Interviewer: The target is holo-[acyl-carrier-protein] synthase from Actinomycetota: MQVVTGIDVVEVERFRTVLLRTPTLAERVFTEAERDSAKGRPAQLAGRFAVKEAALKALGVGIGAVPLRELEVVSDPSGAPRLELGPGARALADRRGWSSVSCSISHERSVAVAVVVALVV

The starting design is a 91-residue minibinder: MSDIEELANKFAEIFGKKKDEFVDKAIEEMKKEEKGGKVEFVLKVSDDVSMKISLKAGKKLDEGVDEEVVKKAIRKMLEKTIEKAKELLSQ

Structure prediction before any mutation:
């Protein structure tokens, strides 16, 4: 049994600038639900992006191995983030032996930070 | 205490001893001019159980970013890592 984890840190203002400079980027990275829940707030999108990057780390792969939209961050009724895997991401996680996954997001002034933790059996 | 709770406590103990080292290395990698640096710790808790923790610096930190804010953020996430591991092990 192994616990795998990935952590990522995103600078919020730099991330906001990237989104503004590349109008199609938000659609390529985030689902409509993710964009709607963020309500135009860059810090919220930065946190979700950090989860997606942390998930790739926990999977042991680089960007491009899985569409980032398939690493979807949804909110449960309490408002806590939950990672949901699309078909390709699920297949990869299954190949890695993931039995379960959890995530967390936090904000500290200028940065968003996230962790993805998965149990490998 | 249960086998799962004992395992989770061992994760927390080993990780607590390594936490500051991980944070310091993460900051060092994030300050480098070359992107893509990463910090990876493998913590072996027993013969059958290990924990692997990685952080990859996607870009060099901007000079205007308060390093202590980033350290605090990473440290907080390392604590959350233990919480999430305990939750998964308890399911």

Where do they meet?

Designer: The binder's second strand pairs with the target's first, from Met1 to Ile7. Its second helix lies across the target's sheet, and the loop between them reaches target Glu11 and Rrg14's neighborhood. All structures and binding effects here are computed, with no experiment to check them. Each trial mutates the binder and is compared with the reference, the best design so far.

Interviewer: The first trial is aspartate 66 to tryptophan, in a loop residue that forms a salt bridge with target Arg109.

Designer: It is predicted to destabilize the complex. Tryptophan lies against target Glu11 and Val111, but the salt bridge goes, as do neighboring contacts with target Arg14. The added surface probably cannot repay those losses.

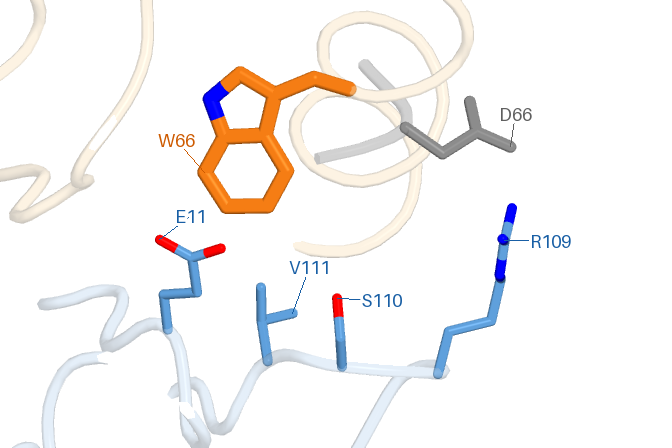
Aspartate 66 to tryptophan near target Glu11, Arg109 and Val111, with the old side chain gray, the new one orange and target residues blue. The close-ups each come from a single predicted structure, whose polar contacts are dashed; the text goes by what most predictions agree on, which may be fewer bonds.

Interviewer: What about lysine 19 to glutamate? It sits in the first helix, without lasting target contact.

Designer: This is predicted to be helpful, and the reference now carries Glu19. Glutamate makes no lasting contact either, so the interface offers no explanation.

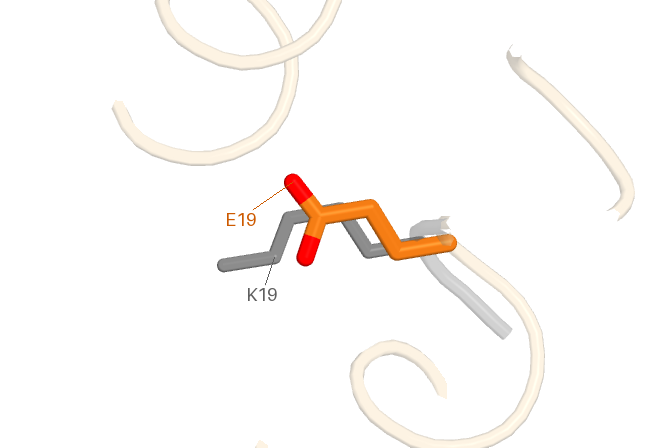
Lysine 19 to glutamate, with no target residue near enough to draw.

Interviewer: On the pairing strand, Met51 rests against target Val3. What does methionine 51 to glutamine do?

Designer: It is predicted to destabilize the complex severely. Glutamine still touches Val3 and adds a hydrogen bond to target Thr5, but a polar amide is probably costly in this greasy spot.

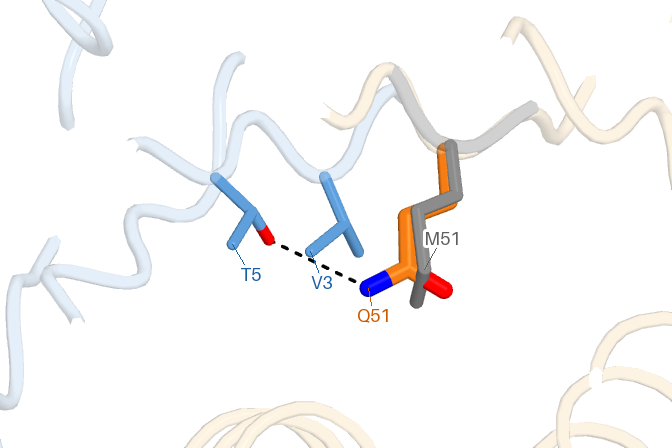
Methionine 51 to glutamine beside target Val3 and Thr5.

Interviewer: And methionine 77 to leucine? From the second helix, Met77 meets target Ile7, Val113, Ala114 and Val115.

Designer: The mutation is predicted to be very harmful. Leucine keeps those partners, yet some backbone bonds between the paired strands disappear, along with the bond from binder Lys76 to target Ser106. Its branched shape may shift how the binder sits.

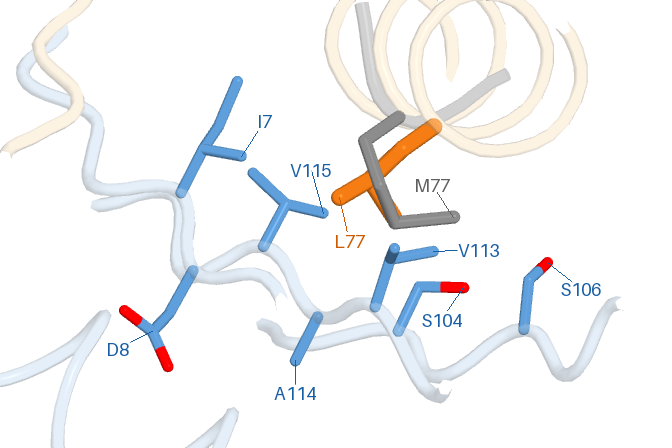
Methionine 77 to leucine among target Ile7, Val113, Ala114 and Val115.

Interviewer: Lys52 bonds through its backbone to target Val3 and Thr5. How does lysine 52 to arginine fare?

Designer: It is predicted to be harmless, with no clear gain, so lysine stays. Arginine keeps the pairing, touches target Val4 and hydrogen-bonds to the backbone of target Ala58. The two long, positive side chains seem interchangeable.

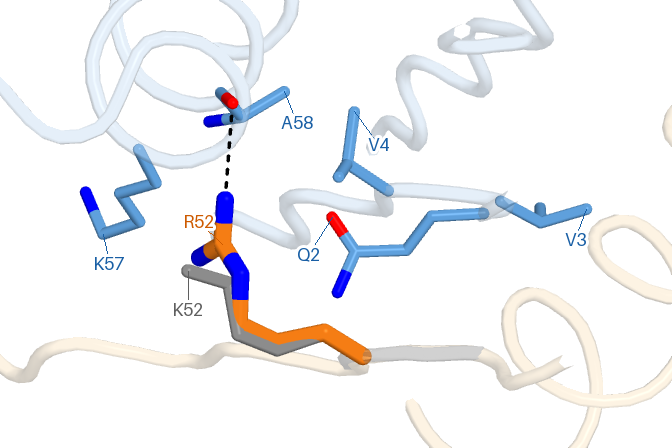
Lysine 52 to arginine near target Val3, Val4 and Ala58.

Interviewer: Further along, Ser54 pairs with the backbone of target Thr5 and Ile7. What of serine 54 to isoleucine?

Designer: That is predicted to be harmful. The pairing survives, and binder Met77 gains target Ser104 and Ile105, but binder Lys76 loses its bond to target Ser106. Isoleucine finds no packing partner of its own, so its bulk may only disturb the fit.

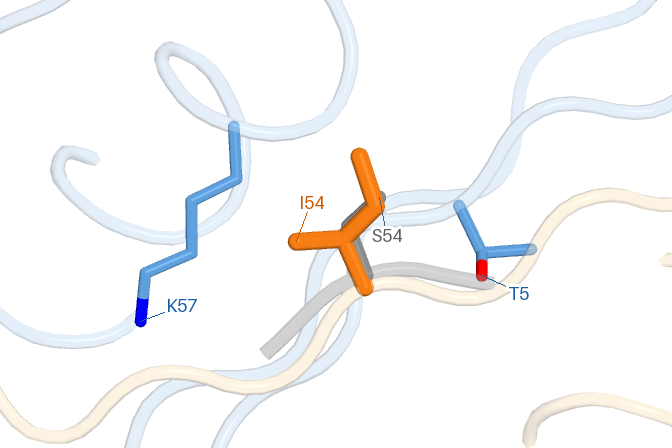
Serine 54 to isoleucine near target Thr5 and Lys57.

Interviewer: Next is lysine 76 to glutamate. This helix residue hydrogen-bonds to target Ser106 and forms a salt bridge with target Glu108.

Designer: Reversing the charge is predicted to destabilize the complex. Both interactions vanish, and the new carboxylate sits near Glu108, probably turning attraction into repulsion.

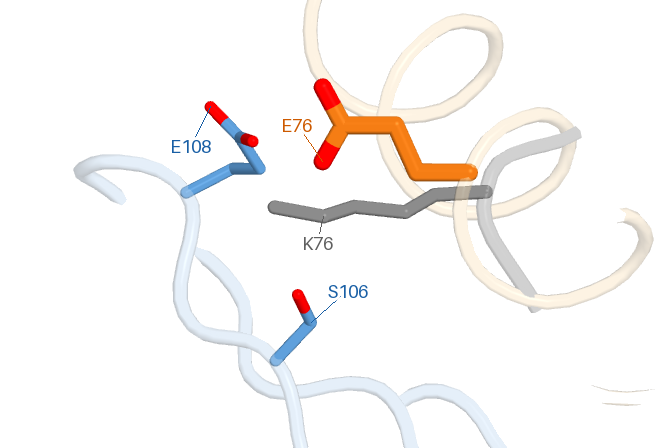
Lysine 76 to glutamate beside target Ser106 and Glu108.

Interviewer: Late in that helix, Ala85 only grazes target Val3 and Val117. What happens with alanine 85 to phenylalanine?

Designer: The mutation is predicted to stabilize the complex, and it joins Glu19 in the reference. The ring settles against target Met1, Val3 and Leu119, apparently filling hydrophobic space that alanine leaves empty.

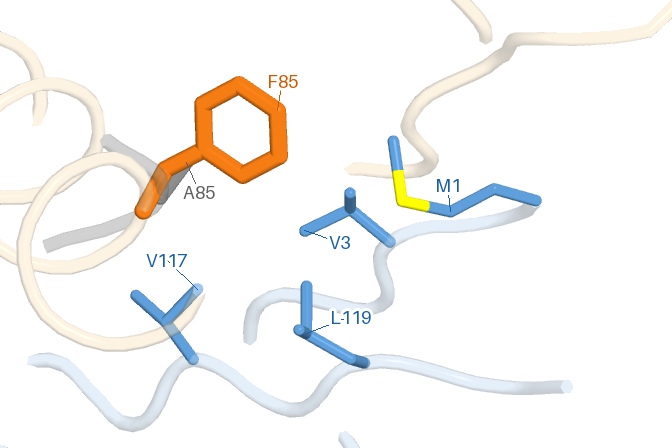
Alanine 85 to phenylalanine among target Met1, Val3, Val117 and Leu119.

Interviewer: And leucine 78 to phenylalanine, where the helix leans on target Ile7?

Designer: Here the ring is predicted to be harmful. It touches Ile7 and gains no other partner. The space may already suit leucine, though the contacts do not show why it loses.

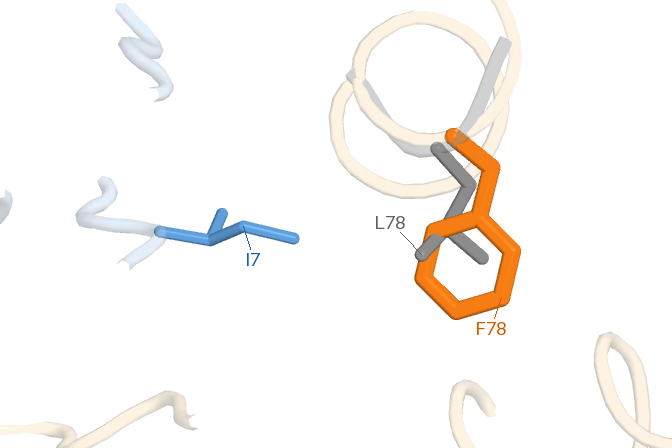
Leucine 78 to phenylalanine against target Ile7.

Interviewer: Just before the pairing strand, Asp48 makes a backbone bond with target Met1. What about aspartate 48 to tryptophan?

Designer: It is predicted to be neutral, so the reference stands. The bond persists and binder Val49 now touches Met1, but the ring itself finds nothing on the target.

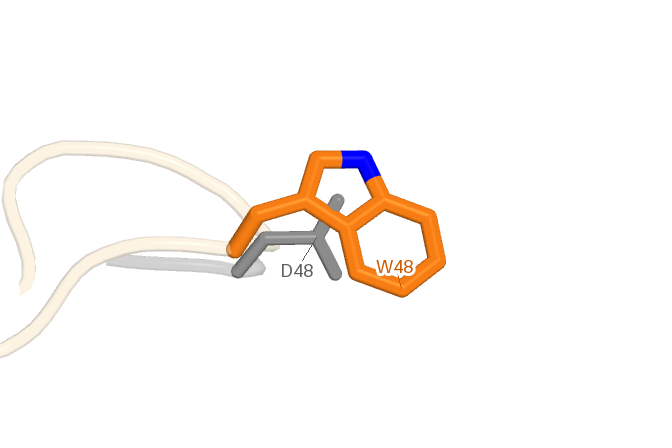
Aspartate 48 to tryptophan, with no target residue in drawing range.

Interviewer: On the strand itself, Leu55 contacts target Ile7. How does leucine 55 to tyrosine compare?

Designer: The swap is predicted to be harmless, but is not kept. Tyrosine merely brushes target Ile7, Asp8, Val9 and Lys57. Binder Ile74 gains target Val9 while binder Lys56 loses target Lys57, and these shifts may cancel.

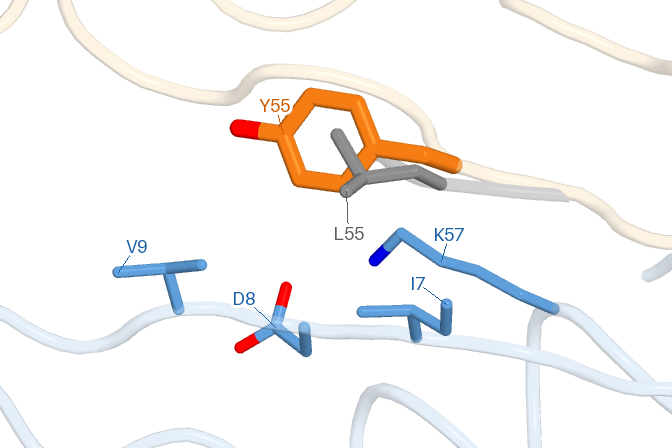
Leucine 55 to tyrosine near target Ile7, Asp8, Val9 and Lys57.

Interviewer: Then serine 50 to lysine, at a residue whose backbone pairs with target Met1 and Val3?

Designer: Stability is predicted to be about unchanged, and serine remains. Lysine makes the same backbone bonds, which probably matter more here than the side chain.

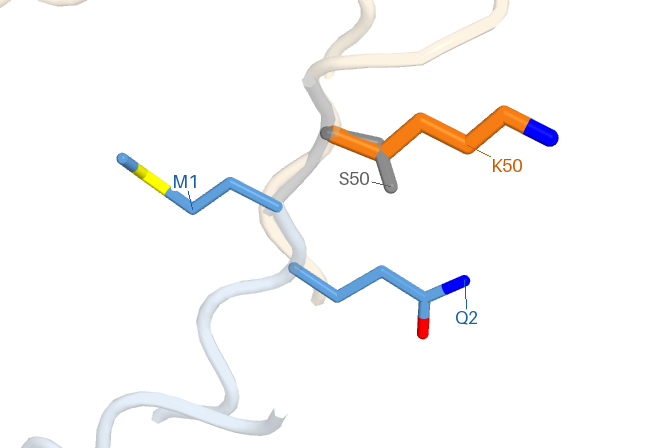
Serine 50 to lysine near target Met1 and Gln2.

Interviewer: What about lysine 52 to methionine, again where the backbone meets target Val3 and Thr5?

Designer: This one is predicted to destabilize the complex. The pairing is intact, so the contacts leave the cause unclear. Since arginine is tolerated, the position may prefer a positive or at least polar tip.

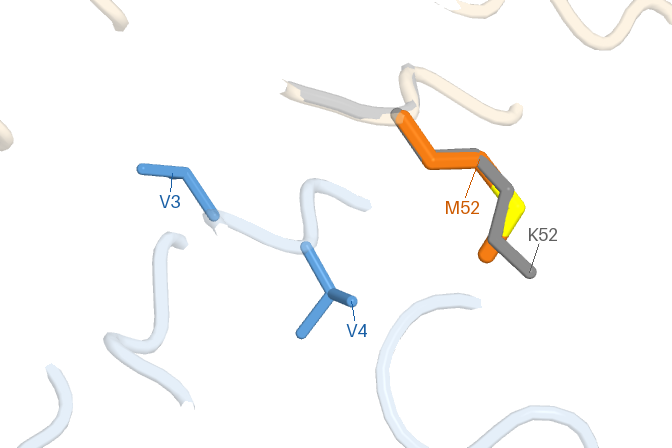
Lysine 52 to methionine beside target Val3 and Val4.

Interviewer: And methionine 51 to leucine, at the contact with target Val3?

Designer: Leucine is predicted to be harmful, though less so than glutamine. It still touches Val3. Together, the two results suggest that both greasiness and methionine's flexible, unbranched shape count.

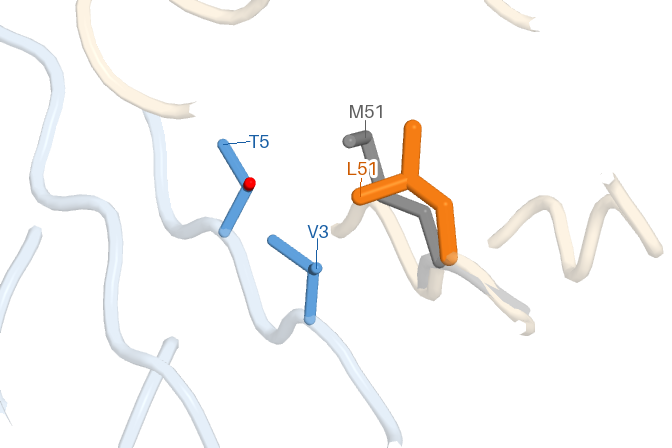
Methionine 51 to leucine next to target Val3 and Thr5.

Interviewer: Near the helix's end, Leu88 covers target Ser100 to Ser102 and Val117 to Leu119. What does leucine 88 to tyrosine do?

Designer: It is predicted to destabilize the complex strongly. Tyrosine hydrogen-bonds to Ser100 and lies against target Met1, Val3 and Leu119, abandoning most of leucine's patch. Binder Lys72 also loses its salt bridge to target Glu108. The ring may be too big, displacing the helix.

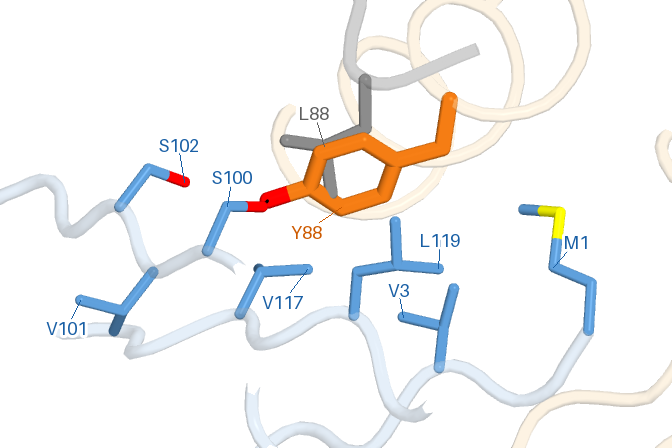
Leucine 88 to tyrosine near target Met1, Val3, Ser100 and Leu119, with the old binder laid onto the new pose.

Interviewer: In the loop, Asp62 forms a salt bridge with target Arg14 and lies against target Glu11, bonding to it through the backbone. What of aspartate 62 to serine?

Designer: It is predicted to stabilize the complex and enters the reference. Serine gives up the salt bridge but keeps the backbone bond and adds a side-chain hydrogen bond to Glu11. Replacing a repelling carboxylate with a donor probably outweighs the loss.

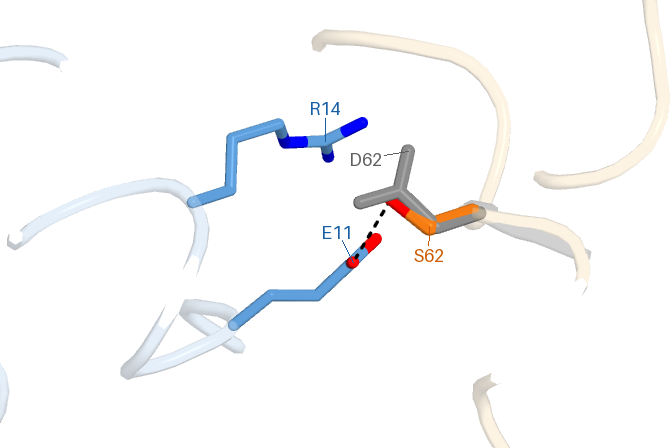
Aspartate 62 to serine beside target Glu11 and Arg14.

Interviewer: Which design comes out best?

Designer: The one carrying Glu19, Phe85 and Ser62, which is predicted to bind far better than the start, with a confidently modeled interface: MSDIEELANKFAEIFGKKEDEFVDKAIEEMKKEEKGGKVEFVLKVSDDVSMKISLKAGKKLSEGVDEEVVKKAIRKMLEKTIEKFKELLSQ

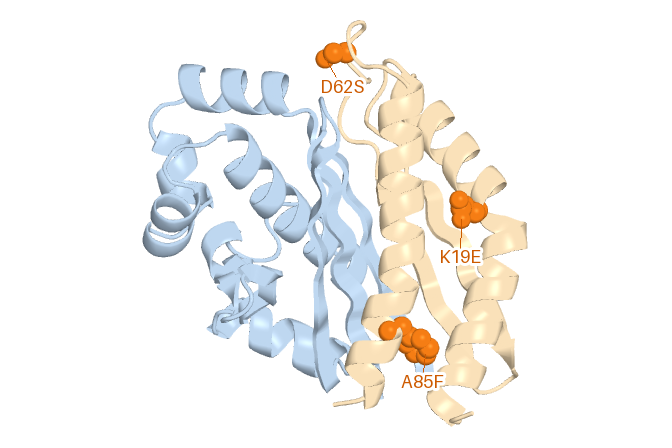
The final complex, with the target pale blue, the binder pale orange and the side chains changed from the start as orange spheres.

Interviewer: So what does this target want from a binder?

Designer: The predictions favor backbone pairing from binder positions 48 to 54 along target Met1 to Ile7, backed by well-fitted hydrophobic side chains. That means flexible methionines at 51 and 77, leucines at 78 and 88, and phenylalanine at 85 against target Met1, Val3 and Leu119.

Among polar positions, they favor lysine at 76 facing target Ser106 and Glu108, aspartate over tryptophan at 66 near target Arg109, and a small neutral donor at 62 beside target Glu11. Position 52 does best with lysine or arginine and 54 with serine, while 48, 50 and 55 tolerate the swaps tried. Glutamate at 19 is favored without a visible reason.

They argue against acids beside the target's glutamates, a polar group at 51, branching at 51, 54 or 77, and aromatic rings where leucine already fits at 78 and 88.